# Reshaping a nanobody against a Prasinovirus acid phosphatase

Target, an acid phosphatase from Prasinovirus: MFGQAGPNDAAMFDIDDTLIWTNGEPNVPIIQLLHKMKALGYKIVIITARPGFDFAVQMTRRQLADYGIVYDYLGFTSAETKTLMKRRLGYNFVVSVGDMPTDWTDSKYYINTSSSGHNYGN

Starting nanobody (numbered sequentially, with no antibody scheme): EVQLVESGGGLVQPGGSLRLSCAASGFTFSFYILSWVRQAPGKGLEWIGRINTVGVTDYNPSLKSLVTISRDNSKNTLYLQMNSLRAEDTATYYCARLSGLDPFGGYWGQGTTVTVSS

Predicted structure:
């Protein structure tokens, strides 16, 4: 589906109910997609509405590392300001992956994780 | 279905070593954090340690010098190496795929019994 990345191409991922389910378990198909996009040369941009204070950031970084989730950028902002953060980063977002409409902005493609199993394989 | 099957338990003399194995099936092994837990006769559950998806381990500080957890993702197998075993290490040893939100939830094996005795 996705080809080799151009020099400024990126893939954006949310965390909760996208990479990691609310119960703390990994969303394996989406983590596999993240790894595939990285192998194709895309910048991996993670933007989350989790709290952005120091302790919460350290816990989030630990959880991502525990599941082998790598990234070029990890941003903490409100759901409503995710689009502003994408614009400030200046990448060409080829895909944005998330469970809320606020994730599905300023990208060529969108993947909705809130209806997993209906539109995508396991 | 998710299955975890421990093996390698048995009788060992004090000071001996033993390696336990846990064969996993029914899930994509390489994407999950895995844990070892033990229960001595008449005692509560004691967490031994865990290994994350990239091989980084965390151990119960009281057991750290005695145990090593490893994984072989190509064989869907988790290992527990135990050295310098003592009578108090007599227990049933479980491997588990624990939920981060529910410390009693998750998937557990049936356990393998280790007896340390002369």
């Amino acid at each position: 589906m996705f080809g080799q990345a151009g020099p400024n191409d990126a893939a954006m991922f949310d965390i909760d109910d996208t990479l990691i389910w609310t119960n703390g378990e990994p969303n394996v198909p989406i983590i596999q997609l993240l790894h595939k996009m990285k192998a194709l040369g895309y910048k991996i941009v993670i933007i989350t509405a989790r709290p952005g204070f120091d302790f919460a950031v350290q816990m989030t970084r630990r959880q991502l590392a525990d599941y082998g989730i790598v990234y070029d950028y990890l941003g903490f902002t409100s759901a409503e300001t995710k689009t502003l953060m994408k614009r400030r980063l200046g990448y060409n977002f080829v895909v944005s992956v998330g469970d809320m409409p606020t994730d599905w902005t300023d990208s060529k493609y969108y993947i909705n994780t809130s209806s997993s199993g209906h539109n995508y394989g396991n | 279905e998710v299955q975890l099957v421990e093996s390698g338990g048995g009788l060992v003399q004090p000071g001996g070593s033993l390696r336990l194995s846990c064969a996993a099936s029914g899930f994509t092994f390489s994407f999950y954090i895995l844990s070892w837990v033990r229960q001595a006769p008449g005692k509560g559950l004691e967490w031994i340690g865990r290994i994350n998806t990239v091989g980084v381990t965390d151990y119960n500080p009281s057991l750290k010098s005695l145990v090593t957890i490893s994984r072989d993702n190509s064989k869907n197998t988790l290992y527990l190496q135990m050295n310098s075993l003592r009578a108090e290490d007599t227990a049933t040893y479980y491997c588990a795929r624990l939920s981060g939100l529910d410390p009693f939830g998750g998937y557990w094996g049936q356990g393998t019994t280790v007896t340390v005795s002369s």

All structures and binding outcomes here were computed rather than measured.

## 1. N52K and S99T

Together, N52K and S99T in the nanobody's binding loops were predicted to disfavor binding. The first swap put a long, positive side chain in CDR2, and the second added a methyl group in CDR3. Neither this design nor the starting one could be placed reliably on the target, so there were no contacts to explain the loss. The start remained the best design so far.

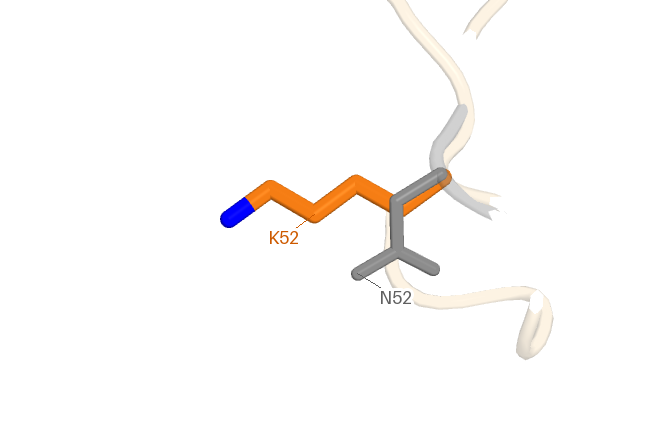
N52K, with the old binder laid onto the new pose, the old side chain gray and the new one orange; target residues, blue in close-ups, are too distant to appear. In every panel, a dashed line is a polar contact in that particular model; the description keeps to bonds found in a majority of the models.

## 2. V54L

Following V54L, the modelled complex was less stable than with the starting nanobody. Leucine kept this CDR2 position hydrophobic while extending its reach. With no dependable pose before or after, the cause was unclear, and the swap was dropped.

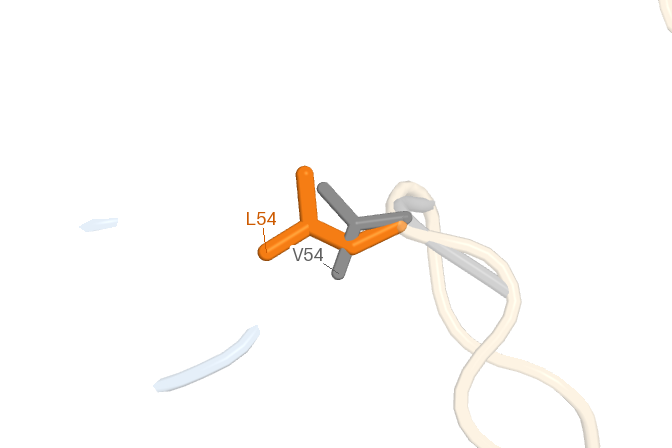
V54L, with the old binder laid onto the new pose and no target residue near enough to draw.

## 3. Y32D

The Y32D swap was predicted to reduce affinity. It traded a broad aromatic ring in CDR1 for a short, negative side chain that is costly to bury. The binding site was still uncertain, so neither property could be tied to the result. Tyrosine stayed.

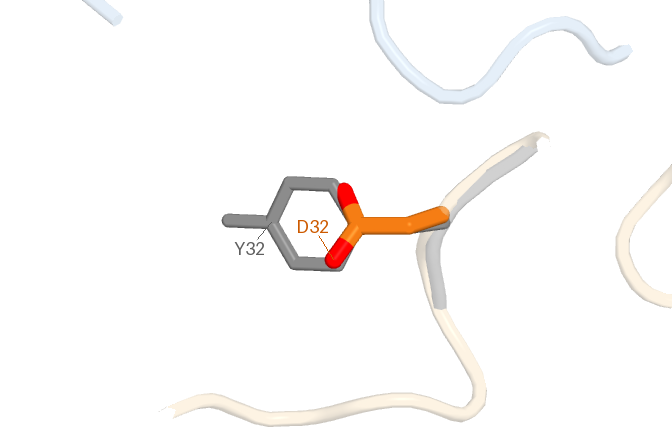
Y32D, with the old binder overlaid on the new pose and no target residue in range.

## 4. T53N

The T53N design seemed, by prediction, to bind less strongly than the best design so far. Asparagine replaced threonine's hydroxyl and methyl groups with an amide, making this CDR2 position more polar. No trustworthy contacts were available to interpret, and the swap was set aside.

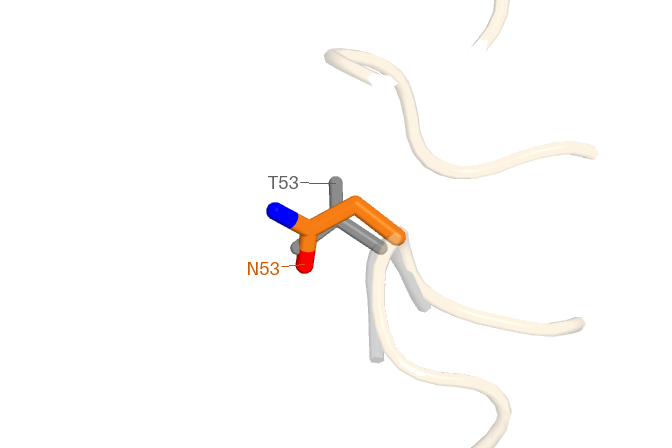
T53N, with the old binder laid onto the new pose and no target residue nearby.

## 5. Y32H

Predicted binding after Y32H was weaker. Histidine preserved a ring in CDR1, though a smaller and more polar one, so a ring alone was apparently not enough to replace tyrosine. The pose stayed unresolved, and the starting sequence was kept.

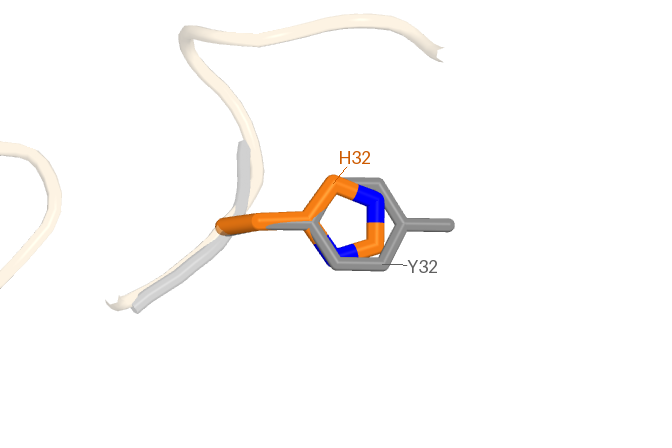
Y32H, with the old binder overlaid on the new pose and no target residue close enough to show.

## 6. T53D

Placing T53D in CDR2 was predicted to disfavor binding, and the swap was discarded. Like asparagine, aspartate removed threonine's branch next to the backbone, and it also added a negative charge. The two results hinted that extra polarity was unhelpful here, though neither design had a reliable pose.

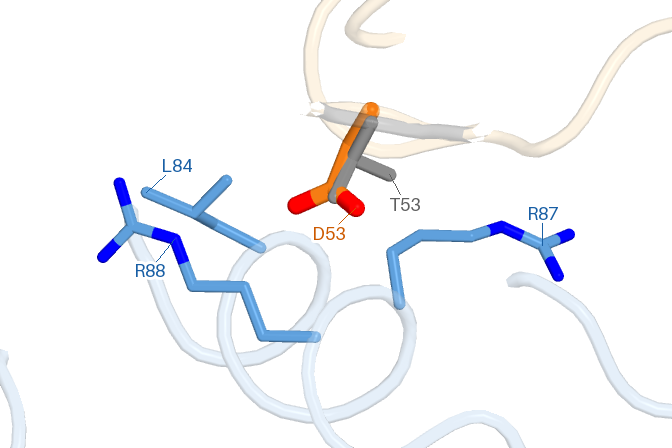
T53D, with the old binder laid onto the new pose near target L84, R87 and R88.

## 7. N52H

With N52H, the computed complex became less stable. A bulkier imidazole ring took the place of a compact amide in CDR2. Without a settled position on the target, no particular clash or lost bond could be blamed. Asparagine was retained.

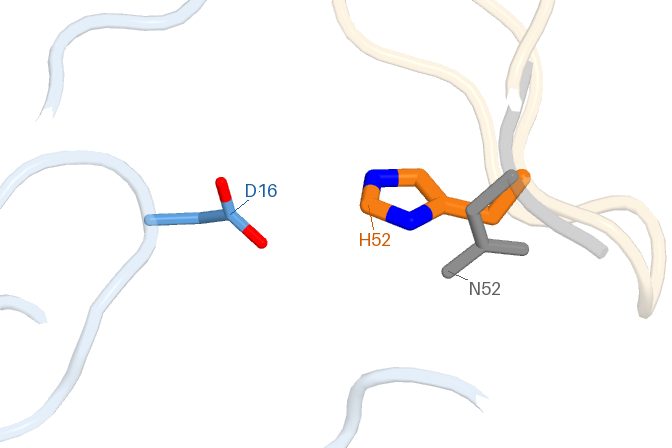
N52H, with the old binder laid onto the new pose near target D16.

## 8. Y32I

The Y32I design appeared in the predictions to bind less strongly than the start, which was still the best design so far. Charged, polar and now aliphatic replacements had all fallen short of this CDR1 tyrosine. That suggested its large ring was useful, although there was still no credible interface to show how.

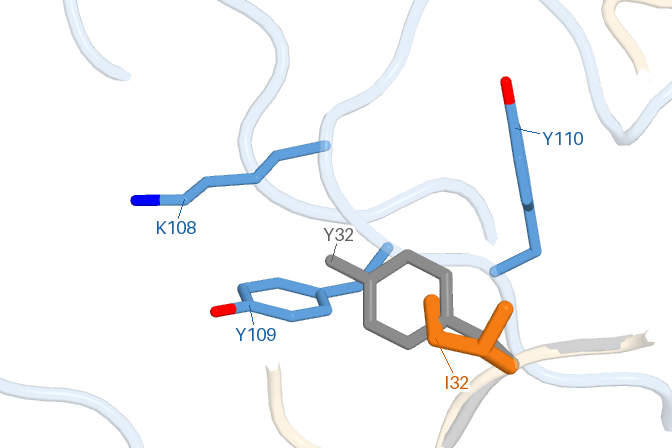
Y32I, with the old binder laid onto the new pose near target K108, Y109 and Y110.

## 9. L101F and G105T

Predicted binding after L101F and G105T, both in CDR3, was stronger. For the first time, the nanobody took up a credible position on the target. Its new F101 rested against target N23, a loop residue, while T105 made no consistent contact.

A flat aromatic ring can lie well against an asparagine, and replacing glycine with threonine can stiffen a loop. Either effect might have helped, but the swaps arrived together, so neither could take the credit alone. Both were carried forward in the new best design so far.

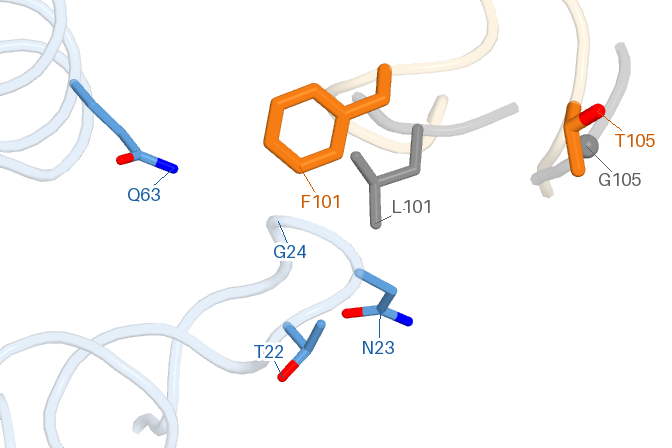
L101F and G105T, with target T22, N23, G24 and Q63.

## 10. I33V and V54L

Combining I33V in CDR1 with V54L in CDR2 was predicted to disfavor binding sharply. Binder I33 had nestled against D66 and Y67 on a target helix, while V54 had only grazed target A65 and G68. After the swaps, the pose was no longer reliable.

Valine is one carbon shorter than isoleucine and may have left a gap against the helix. However, V54L had already been unfavorable alone in the starting sequence, so it could also have contributed. Neither was kept.

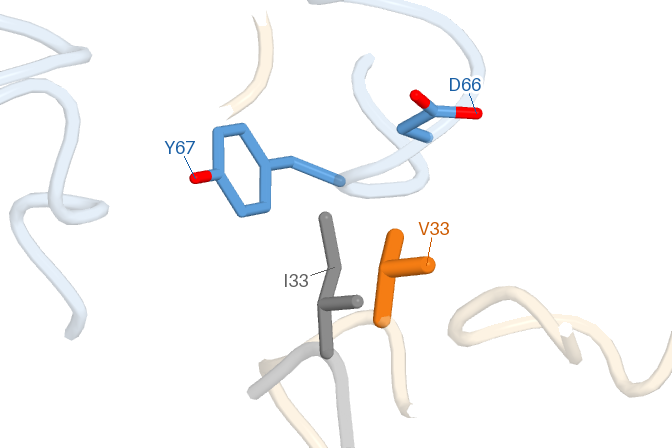
I33V, with target D66 and Y67.

## 11. F31I and T53V

Following F31I and T53V, the modelled complex was far less stable. In CDR1, F31 had covered target V28, I31 and Q32, a largely hydrophobic helical patch. In CDR2, T53 had formed a backbone-to-backbone hydrogen bond with target D66, made further hydrogen bonds to the backbone of D66 and G68, and leaned on Y67.

The new design had no dependable pose. Isoleucine may have covered the patch less well than a broad ring, and valine lacked threonine's hydroxyl, but this pairing could not separate the two effects. The design was dropped.

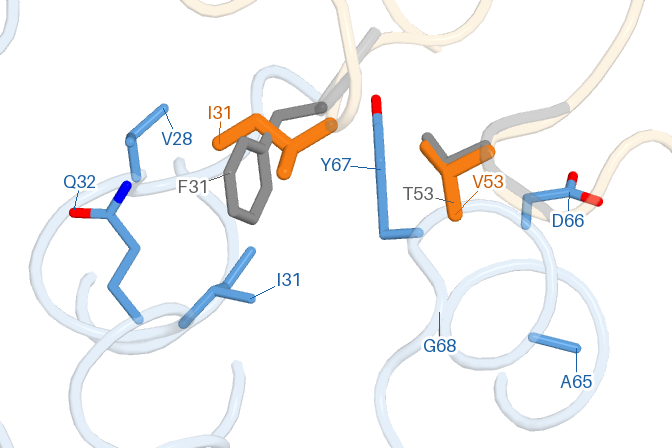
T53V and F31I, with target V28, I31, Q32 and A65 through G68.

## 12. F104N

The F104N swap came out as roughly neutral for predicted affinity. Neither phenylalanine nor asparagine at this CDR3 position touched the target consistently, which probably explained why such a large chemical change mattered so little. The best design so far kept F104.

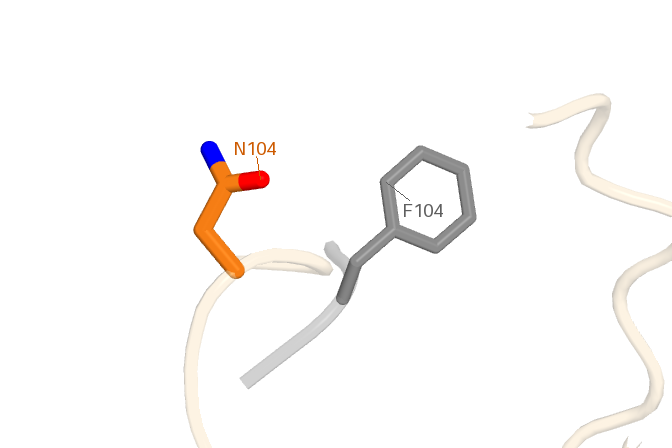
F104N, with no target residue near enough to draw.

## 13. S99A

The S99A design seemed to bind more strongly in the predictions than the best design so far. In CDR3, serine had just brushed target N23, and alanine lightly touched both N23 and E25.

Such faint contacts did not fully explain the gain. Removing a hydroxyl may have made the position easier to shield from water, or helped the loop settle. That reading was compatible with the earlier loss involving S99T, which kept the hydroxyl but came paired with N52K. S99A was carried forward.

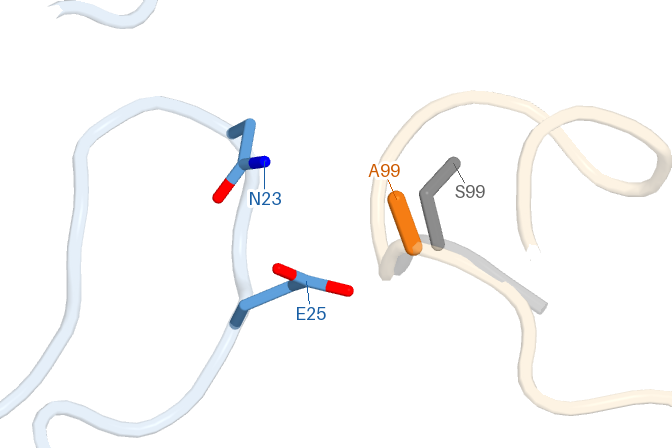
S99A, with target N23 and E25.

## 14. R50N and T53Y

Predicted binding after R50N and T53Y, both in CDR2, was much weaker. Binder R50 had formed a salt bridge with target D66, despite sitting near the like charge of target R62. Binder T53 had hydrogen-bonded to the backbone of target D66 and G68 while resting against Y67.

With both replaced, the nanobody could not be placed reliably. Short, neutral asparagine could not supply a salt bridge, and tyrosine may have been too bulky so close to the target backbone. Either could have caused the loss, and both were discarded.

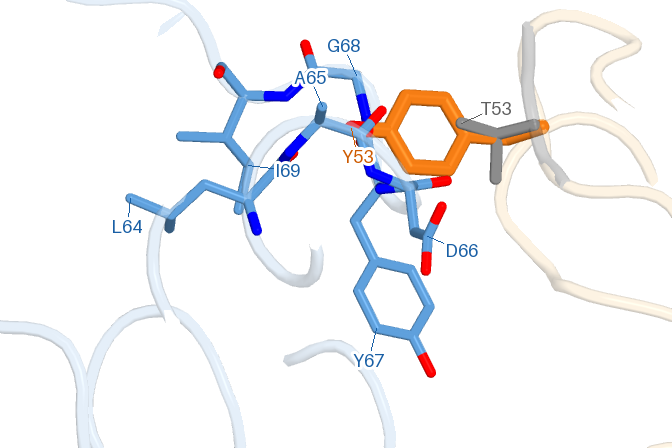
T53Y, with the variant laid onto the earlier design's pose beside target L64 through I69.

## 15. T53V

On its own, T53V in CDR2 was predicted to favor binding. Valine gave up threonine's additional hydrogen bonds to the backbone of target D66 and G68. It preserved the backbone-to-backbone bond with D66 and sat snugly against both D66 and Y67.

Valine has nearly the shape of threonine, with a methyl in place of the hydroxyl. A buried hydroxyl must trade away its bonds to water, so nonpolar contact may have been the better bargain. A preference for a compact, nonpolar residue also fit the losses in designs with asparagine, aspartate or tyrosine here.

The result pointed to F31I as the likelier problem in design 11, although that design also lacked S99A. T53V joined the best design so far.

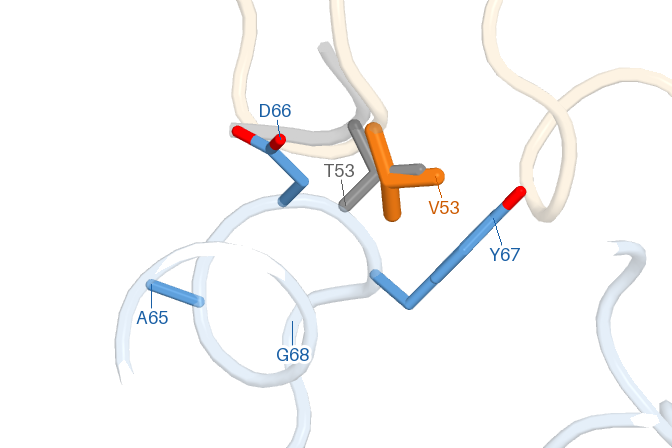
T53V, with target A65, D66, Y67 and G68.

## 16. N52D

After N52D, the computed complex was far less stable. Binder N52 in CDR2 had lain against target D66 and hydrogen-bonded to it, whereas the aspartate design had no trustworthy pose.

The two side chains are almost the same size, so chemistry was the likely cause. Asparagine can donate a hydrogen bond, while aspartate normally cannot and would put a second negative charge beside D66. Earlier losses in designs with histidine or lysine here suggested that size mattered too. N52 stayed.

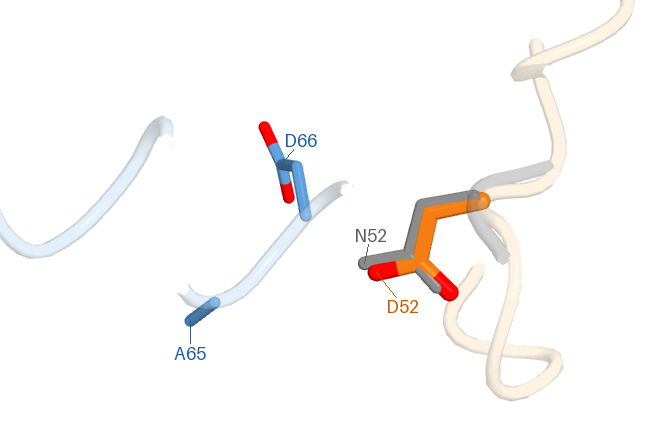
N52D, with the variant laid onto the earlier design's pose beside target A65 and D66.

## The resulting nanobody

The best design overall was design 15, carrying T53V, S99A, L101F and G105T. Its predicted binding was far better than that of the start, though its modelled interface was only moderately certain.

Final sequence: EVQLVESGGGLVQPGGSLRLSCAASGFTFSFYILSWVRQAPGKGLEWIGRINVVGVTDYNPSLKSLVTISRDNSKNTLYLQMNSLRAEDTATYYCARLAGFDPFTGYWGQGTTVTVSS

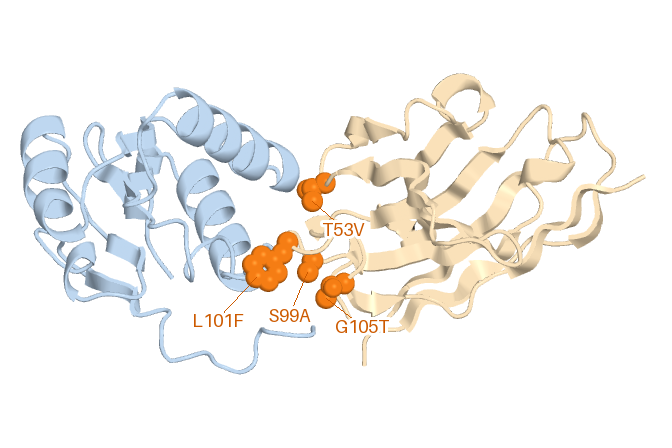
The whole final complex, with the target pale blue, the binder pale orange and the side chains that differ from the start as orange spheres.

## What this target wants from a binder

The predictions favored a binder built around target D66 and Y67. Binder R50 supplied a positive charge for D66, and N52 offered it a compact, neutral hydrogen-bond partner. The branched hydrophobic residues I33 and V53 fitted against both target residues, with V53 also bonding to D66 through the backbone.

In CDR1, the predictions favored large aromatic rings: F31 against target V28, I31 and Q32, and Y32 against target P26 and V28.

CDR3 engaged the target's loops. Positive R97 paired with target E25, G100 made a backbone hydrogen bond with target N23, and Y107 lay against target G121 and bonded to its backbone. Framework V2 added contact with target N122. Alanine was preferred at binder position 99, as was the pair F101 and T105, while position 104 tolerated asparagine.

The predictions argued most clearly against a negative charge at binder position 52. On the less certain starting design, they also disfavored histidine at 52, more polar residues at 53, leucine at 54 and every replacement tried for Y32. Shrinking F31 or I33, removing the charge of R50 and adding bulk at 53 all looked risky, though each was tested only alongside another swap.